A histidine, part of the enzyme's conserved metal-binding motif, lay deep in the site chosen on peptide deformylase 1 from Bacillales. Around it were glycine-rich loops, exposed aromatic rings and, to one side, an acidic helix. The binder was a 63-residue helical minibinder. All structures and binding effects described here were inferred by computation, and none was observed experimentally.

Target sequence: MAVKKVVTHPAEVLETPAETVTVFDKKLKKLLDDMYDTMLEMDGVGLAAPQIGILKRAAVVEIGDDRGRIDLVNPEILEKSGEQTGIEGCLSFPNVYGDVTRADYVKVRAFNRQGKPFILEARGFLARAVQHEMDHLDGVLFTSKISKYYTEDELADMEG

Starting binder sequence: SMSLVEILVRAFERIFKRRGGEISDAQLRAAKFSPGDSISQLSPEEKKEFKKELKEILKEERQ

Folding the sequences together gives this model.
Amino acid sequence: MAVKKVVTHPAEVLETPAETVTVFDKKLKKLLDDMYDTMLEMDGVGLAAPQIGILKRAAVVEIGDDRGRIDLVNPEILEKSGEQTGIEGCLSFPNVYGDVTRADYVKVRAFNRQGKPFILEARGFLARAVQHEMDHLDGVLFTSKISKYYTEDELADMEG
Amino acid sequence: SMSLVEILVRAFERIFKRRGGEISDAQLRAAKFSPGDSISQLSPEEKKEFKKELKEILKEERQ
């Protein structure tokens, strides 16, 4: 298990749609574990494989609730509803924060590291994190969805 | 030099240290990804302290 270097913008890999995972083997399991270790080292709640230079549809999310670590292989949104607007940052953009509107609820089908399908229903903060990571897998940067950028002074005056 | 993200995380750490406790890893990670949610959960007095700490850290970084 190893901490990998997080790719920072600008980089072509961050804007390139990732490829579907077709082989569920020890290399995939190592990739997911390396991504998780990298996410923890960088104090993130999620990481997508393109953020370490790997163009595969794999992400890890852990927000610290009772669901723990979630591995999302080949995730797809089946349903989404509601709306939430809030500030987001990203490990690949260390000096950017902005308001992003996301669905408040998502129903996601994904595969675990063994290739078994599962359904994730997420709301609020988890839904935000999952949608953020899934955008990375499509080569979509959260900056393309920012409605308002925050300066250092605006962050200092933030109410929440 | 500290990134904007690290400056925010450090401000949260200072607030929780004053409570005599530790910020959990989950709280730090949440604040780093979406600081607005973490700030909104602070009491009015804690928000005042957070603004003060953030401004102090920013001053230290600009020296």
């Amino acid at each position: 298990m190893a901490v990998k270097k997080v790719v920072t913008h600008p980089a072509e890999v961050l804007e390139t749609p990732a490829e579907t995972v077709t082989v569920f083997d020890k290399k995939l399991k190592k990739l997911l574990d390396d991504m998780y270790d990298t996410m923890l080292e960088m104090d993130g709640v999620g990481l997508a494989a393109p953020q370490i230079g790997i163009l595969k549809r794999a992400a890890v999310v852990e927000i610290g609730d009772d669901r723990g670590r979630i591995d999302l292989v080949n995730p797809e949104i089946l349903e989404k509803s509601g709306e939430q607007t809030g500030i987001e940052g990203c490990l690949s953009f260390p000096n950017v924060y902005g308001d992003v509107t996301r669905a408040d609820y998502v129903k996601v089908r994904a595969f675990n590291r063994q290739g078994k399908p599962f359904i994730l229903e997420a709301r609020g903060f988890l839904a935000r994190a999952v949608q953020h990571e899934m955008d990375h897998l499509d080569g979509v940067l959260f900056t393309s969805k920012i409605s308002k950028y925050y300066t250092e002074d605006e962050l200092a005056d933030m109410e929440g | 030099s500290m990134s904007l993200v690290e400056i925010l995380v450090r401000a949260f750490e200072r607030i929780f240290k004053r409570r005599g406790g530790e910020i959990s890893d989950a709280q730090l990670r949440a604040a780093k990804f979406s600081p607005g949610d973490s700030i909104s959960q602070l009491s009015p007095e804690e928000k005042k302290e957070f603004k003060k700490e953030l401004k102090e850290i920013l001053k230290e970084e600009r020296q």

Each variant carried one mutation and was compared with the parent sequence, meaning the best design up to that point.

## Variant 1: Lys32Phe

Lys32, in the binder's second helix, hydrogen-bonded to the backbone of target Met42, lay against Asp43 and made a backbone hydrogen bond to Tyr97. With phenylalanine, predicted binding was weaker. The complex could not be modelled reliably, but a plausible cause was that the ring could neither donate the hydrogen bond to Met42 nor complement the acidic Asp43.

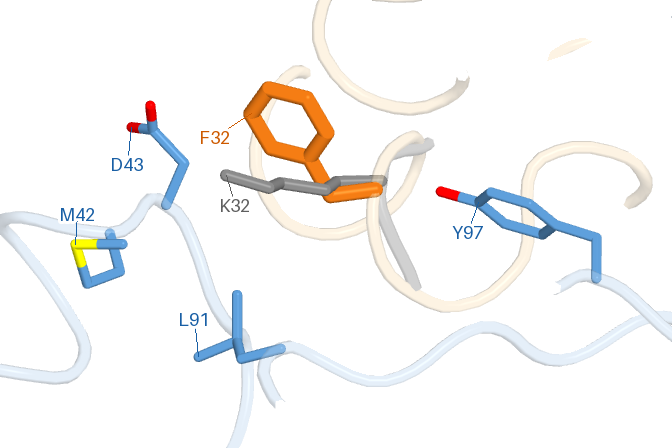
Lys32Phe near target Met42, Asp43, Leu91 and Tyr97, with the old side chain gray, the new one orange and target residues blue. The close-ups each come from a single predicted structure, whose polar contacts are dashed; the text goes by what most predictions agree on, which may be fewer bonds.

## Variant 2: Leu54Phe

Leu54, in the binder's fourth helix, rested on target Ala156. The phenylalanine variant came out far ahead in the prediction and became the parent sequence. Its ring covered both Leu155 and Ala156, probably burying more of the nonpolar patch on this acidic helix.

The neighbours shifted too. Binder Phe50 reached Ala156, and Lys47 gained a salt bridge and a hydrogen bond with target Glu159. Binder Lys51 lost its own bridge to Glu159, while Leu4 and Asp37 left target Glu152 and Phe125, respectively.

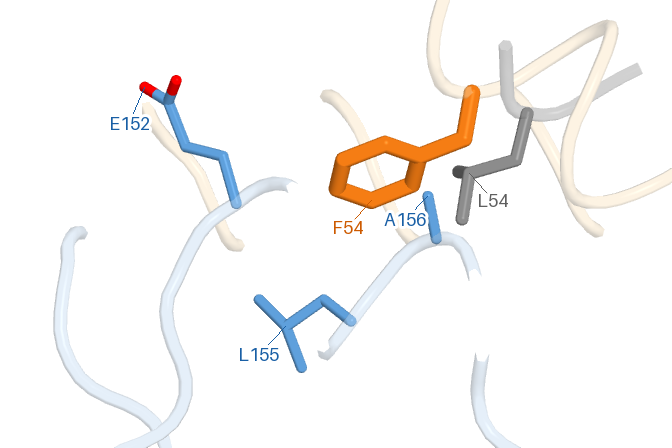
Leu54Phe with target Glu152, Leu155 and Ala156.

## Variant 3: Lys47Arg

Lys47, also in the fourth helix, paired with the charge of target Glu159 and hydrogen-bonded to its backbone. Arginine left predicted binding about the same, and the parent sequence was kept. The new side chain only grazed Glu159, and binder Ser40 lost contact with target Gly160, suggesting that these interactions at the target's tail contributed little.

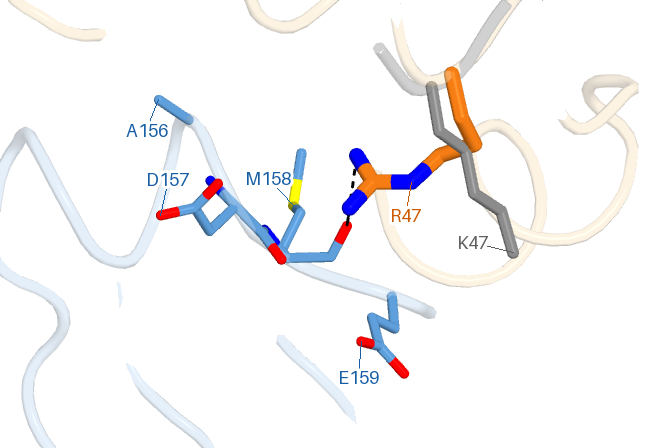
Lys47Arg beside target Ala156, Asp157, Met158 and Glu159.

## Variant 4: Lys32Leu

Leucine replaced the binder lysine that touched target Met42, Asp43 and Tyr97. This variant underperformed badly in silico and had no dependable binding pose. With both an aromatic and an aliphatic replacement behind, the position seemed to need lysine's charged, hydrogen-bonding tip.

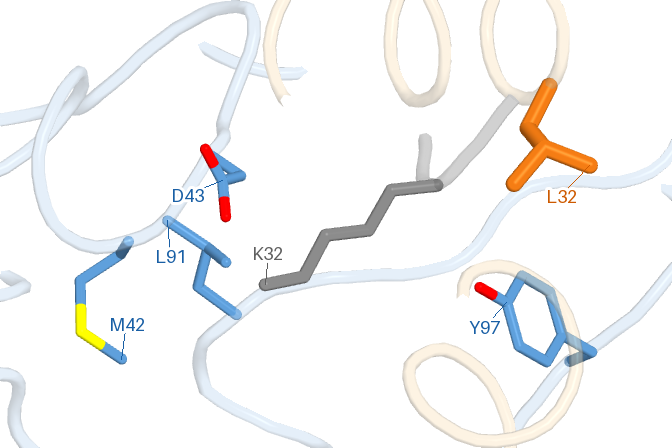
Lys32Leu laid onto the parent's pose, with target Met42, Asp43, Leu91 and Tyr97.

## Variant 5: Arg29Thr

Arg29, in the binder's second helix, lay across target Asp43 and Gly44 and formed a salt bridge with Glu62. Predicted binding was much weaker with threonine, and the binder's placement became uncertain. A short, neutral side chain presumably could not span the loops or pair with the glutamate.

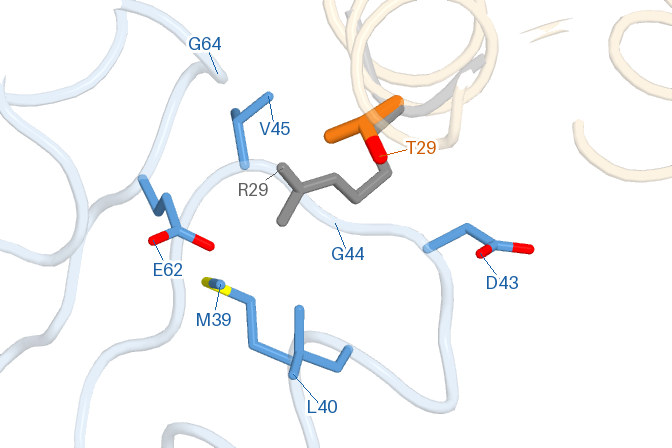
Arg29Thr among target Met39, Leu40, Asp43, Gly44, Val45, Glu62 and Gly64.

## Variant 6: Ala26Phe

Ala26, one helical turn before Arg29, only brushed target Ile63 and Gly64. The phenylalanine variant outperformed the parent sequence in silico and replaced it. The ring settled on Glu62, Ile63 and Gly64, although binder Ser34 lost contact with target Phe125. Glycine leaves its backbone exposed, which probably gave the flat ring a surface to cover.

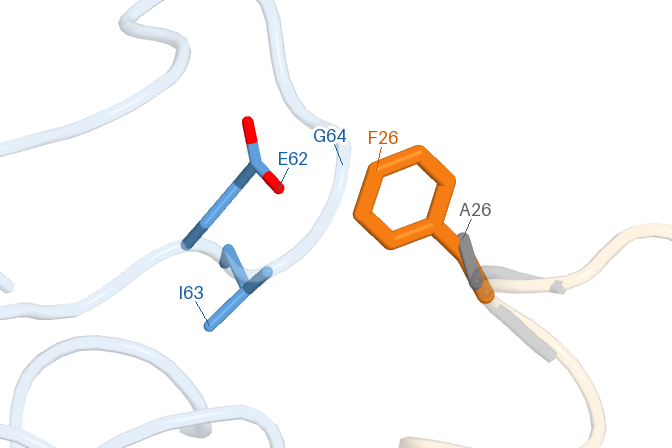
Ala26Phe with target Glu62, Ile63 and Gly64.

## Variant 7: Phe33Ile

Phe33, in the binder's second helix, filled a pocket lined by target Val45, Glu88, Phe125, Arg128, Ala129 and His132, the histidine deep in the site. Its backbone hydrogen-bonded to that of Gly89. Isoleucine put the design far behind in the prediction, with no trustworthy pose. Hydrophobicity alone was apparently not enough, as the shorter, branched side chain could hardly fill the ring's space.

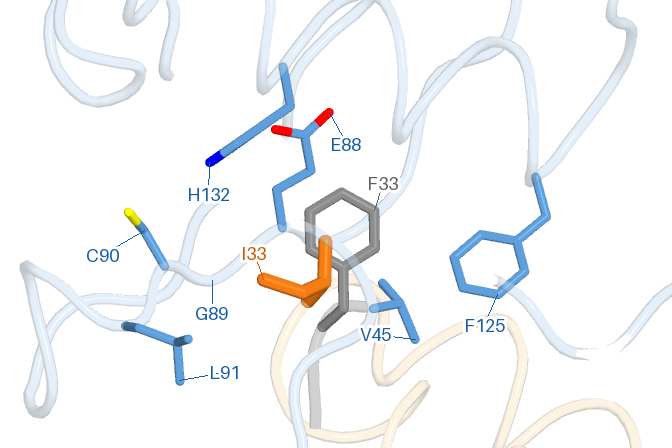
Phe33Ile with target Val45, Glu88, Gly89, Cys90, Leu91, Phe125 and His132.

## Variant 8: Phe50Gln

Phe50, one turn before Phe54 in the binder, sat against target Ala156 and Met158. Glutamine made predicted binding far weaker, and no reliable complex emerged. A polar amide was likely a poor cover for these nonpolar residues, and the ring may also have supported the binder's own fold.

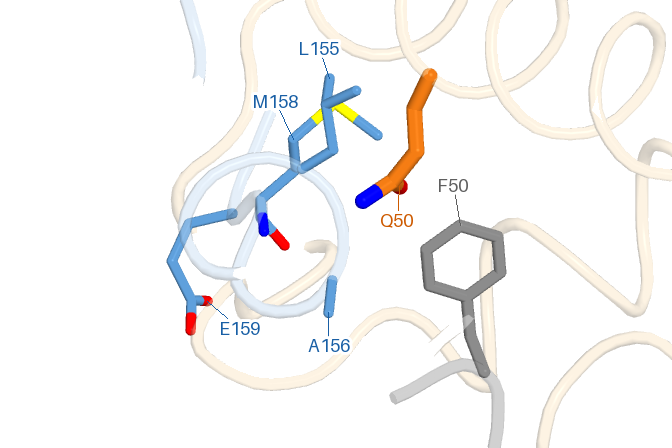
Phe50Gln laid onto the parent's pose, with target Leu155, Ala156, Met158 and Glu159.

## Variant 9: Phe33Pro

Proline replaced the binder ring that occupied the His132 pocket and whose backbone bonded to target Gly89. The variant fell far behind in the prediction and could not be placed with confidence. Like isoleucine, proline probably left the pocket underfilled. It also lacks a backbone NH and could have distorted the helix.

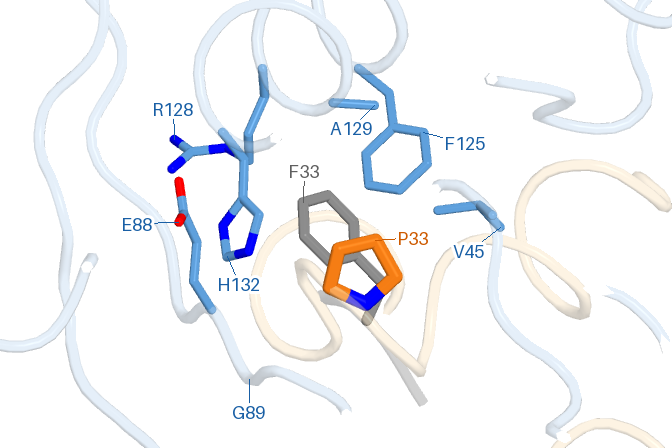
Phe33Pro with target Val45, Glu88, Gly89, Phe125, Arg128, Ala129 and His132.

## Variant 10: Phe54Ala

In the current parent sequence, binder Phe54 touched target Glu152, Leu155 and Ala156. With alanine, the design underperformed by a wide margin in silico and had no well-defined pose. A methyl group presumably left most of the patch uncovered.

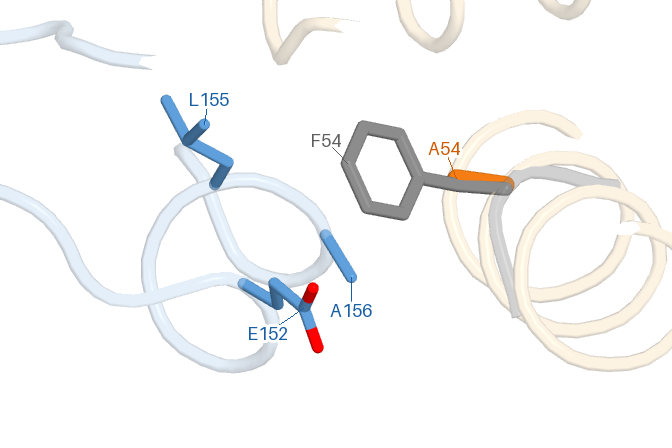
Phe54Ala laid onto the parent's pose, with target Glu152, Leu155 and Ala156.

## Variant 11: Phe54Leu

This mutation restored the original leucine where the binder's ring met target Glu152, Leu155 and Ala156. Predicted binding was much weaker. Leucine still touched Leu155 and Ala156 but missed Glu152, while binder Lys47 lost its bonds to Glu159 and Phe50 left Met158. Together, the mutations at position 54 suggested that a large ring helped seat the whole fourth helix.

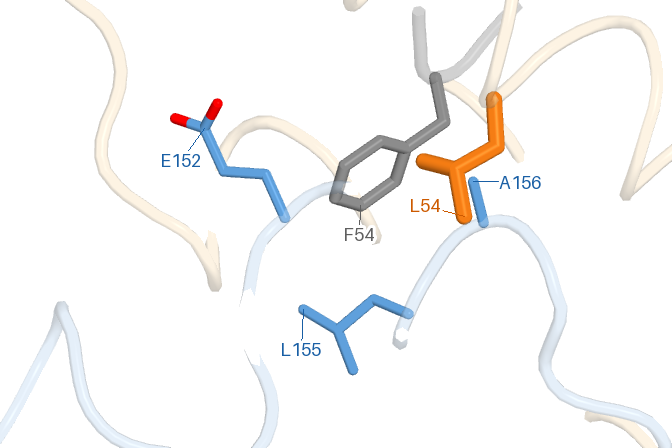
Phe54Leu with target Glu152, Leu155 and Ala156.

## Variant 12: Lys51Ser

Binder Lys51 lay against target Ala156 and Asp157 and formed a salt bridge with the latter. The serine variant came out roughly level in the prediction and was not carried forward. Serine hydrogen-bonded to Asp157 and the Ala156 backbone, and binder Lys55 took over the salt bridge, which may have compensated. Elsewhere, binder Leu4 lost contact with target Tyr97.

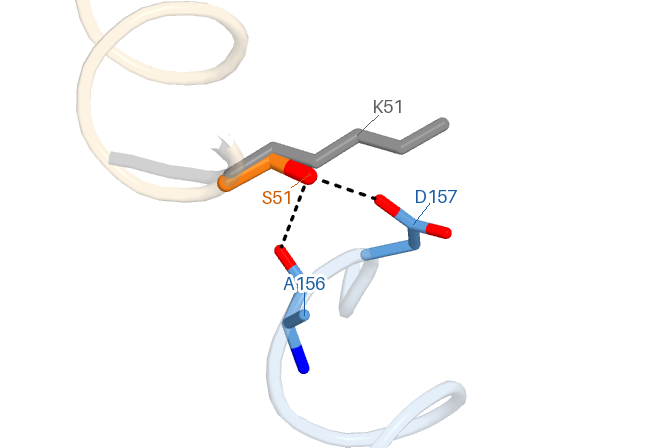
Lys51Ser with target Ala156 and Asp157.

## Variant 13: Val5Gly

Val5, in the binder's first helix, touched target Pro94 and Tyr97 and shared a backbone hydrogen bond with Pro94. With glycine, predicted binding was stronger, and this variant became the parent sequence. Gly5 hardly met either residue. Binder Ser34 regained target Phe125, while Phe54 lost Glu152. These contacts did not clearly explain the gain, though removing a branched side chain may have let the binder settle differently.

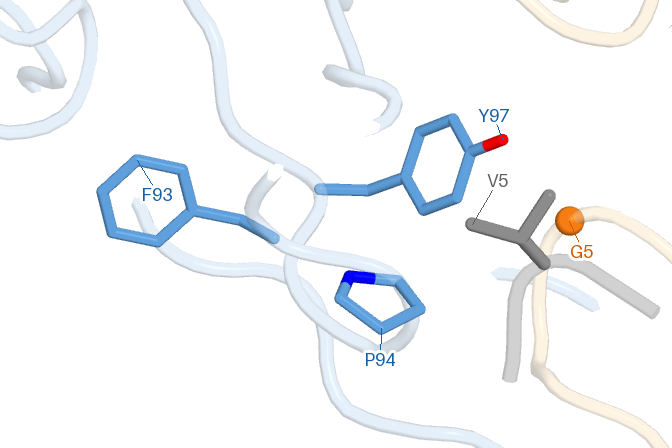
Val5Gly near target Phe93, Pro94 and Tyr97.

## Variant 14: Arg29Ile

Binder Arg29 now lay on target Asp43 and Gly44, hydrogen-bonded to the Gly44 and Glu62 backbones and formed its salt bridge with Glu62. The isoleucine variant underperformed in silico. It touched Val45 instead, and binder Phe26 slipped off Glu62 and Ile63 while Leu4 left Leu155. A new backbone bond from Gly5 to target Pro94 and a contact from Lys32 to Leu91 did not make up the difference. As with threonine, the likely cost was arginine's reach and charge.

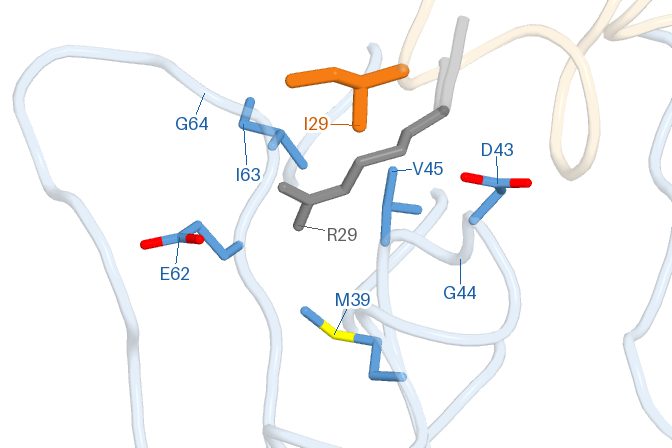
Arg29Ile among target Met39, Asp43, Gly44, Val45, Glu62, Ile63 and Gly64.

## Variant 15: Phe50Glu

Glutamate replaced the binder ring lying on target Ala156 and Met158. The design came out far behind in the prediction, without a credible pose. Repulsion from nearby target acids may have contributed, but neutral glutamine had also fared poorly, so loss of the nonpolar ring was the simpler explanation.

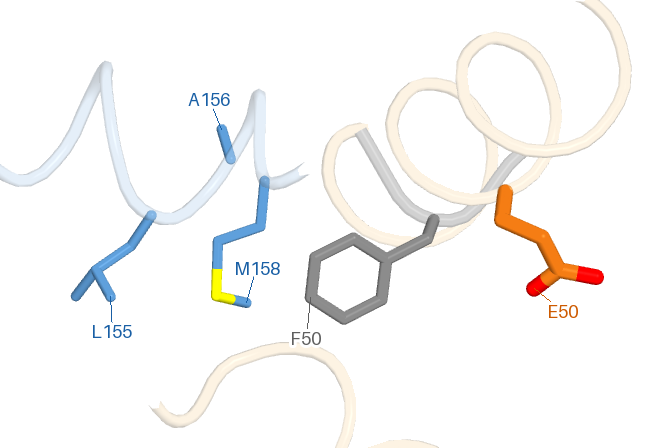
Phe50Glu laid onto the parent's pose, with target Leu155, Ala156 and Met158.

## Variant 16: Leu8Met

Leu8, in the binder's first helix, rested on target Tyr97. Predicted binding was essentially unchanged with methionine, so leucine stayed. Methionine kept Tyr97 and also reached Leu155, but the flexible chain may have paid for that contact in lost freedom.

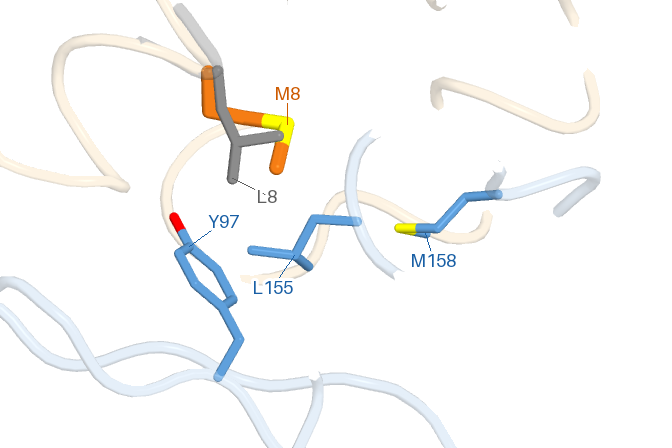
Leu8Met with target Tyr97, Leu155 and Met158.

## The resulting design and the target's preferences

The best design was variant 13, combining Leu54Phe, Ala26Phe and Val5Gly. It far outperformed the starting binder in silico, and its interface was modelled with confidence.

Final binder sequence: SMSLGEILVRAFERIFKRRGGEISDFQLRAAKFSPGDSISQLSPEEKKEFKKEFKEILKEERQ

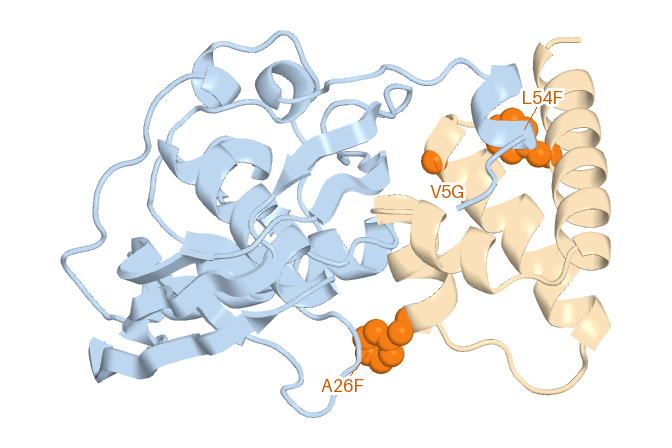
The final complex, with the target pale blue, the binder pale orange and the side chains that differ from the start as orange spheres.

The predictions favored aromatic rings on three parts of the target: binder Phe33 in the pocket by Phe125 and His132, Phe26 on the loop from Glu62 to Gly64, and Phe50 and Phe54 over Leu155, Ala156 and Met158. They also favored long, positive side chains at the acidic loops, with binder Arg29 reaching Glu62 and the Gly44 backbone, and Lys32 reaching Asp43 and the Met42 backbone. Glycine was preferred to valine at binder position 5, while positions 8, 47 and 51 each tolerated the one alternative tried.

The changes to avoid, on these predictions, were smaller nonaromatic residues at binder positions 33 and 54, polar or acidic residues at 50, and uncharged replacements at 29 and 32.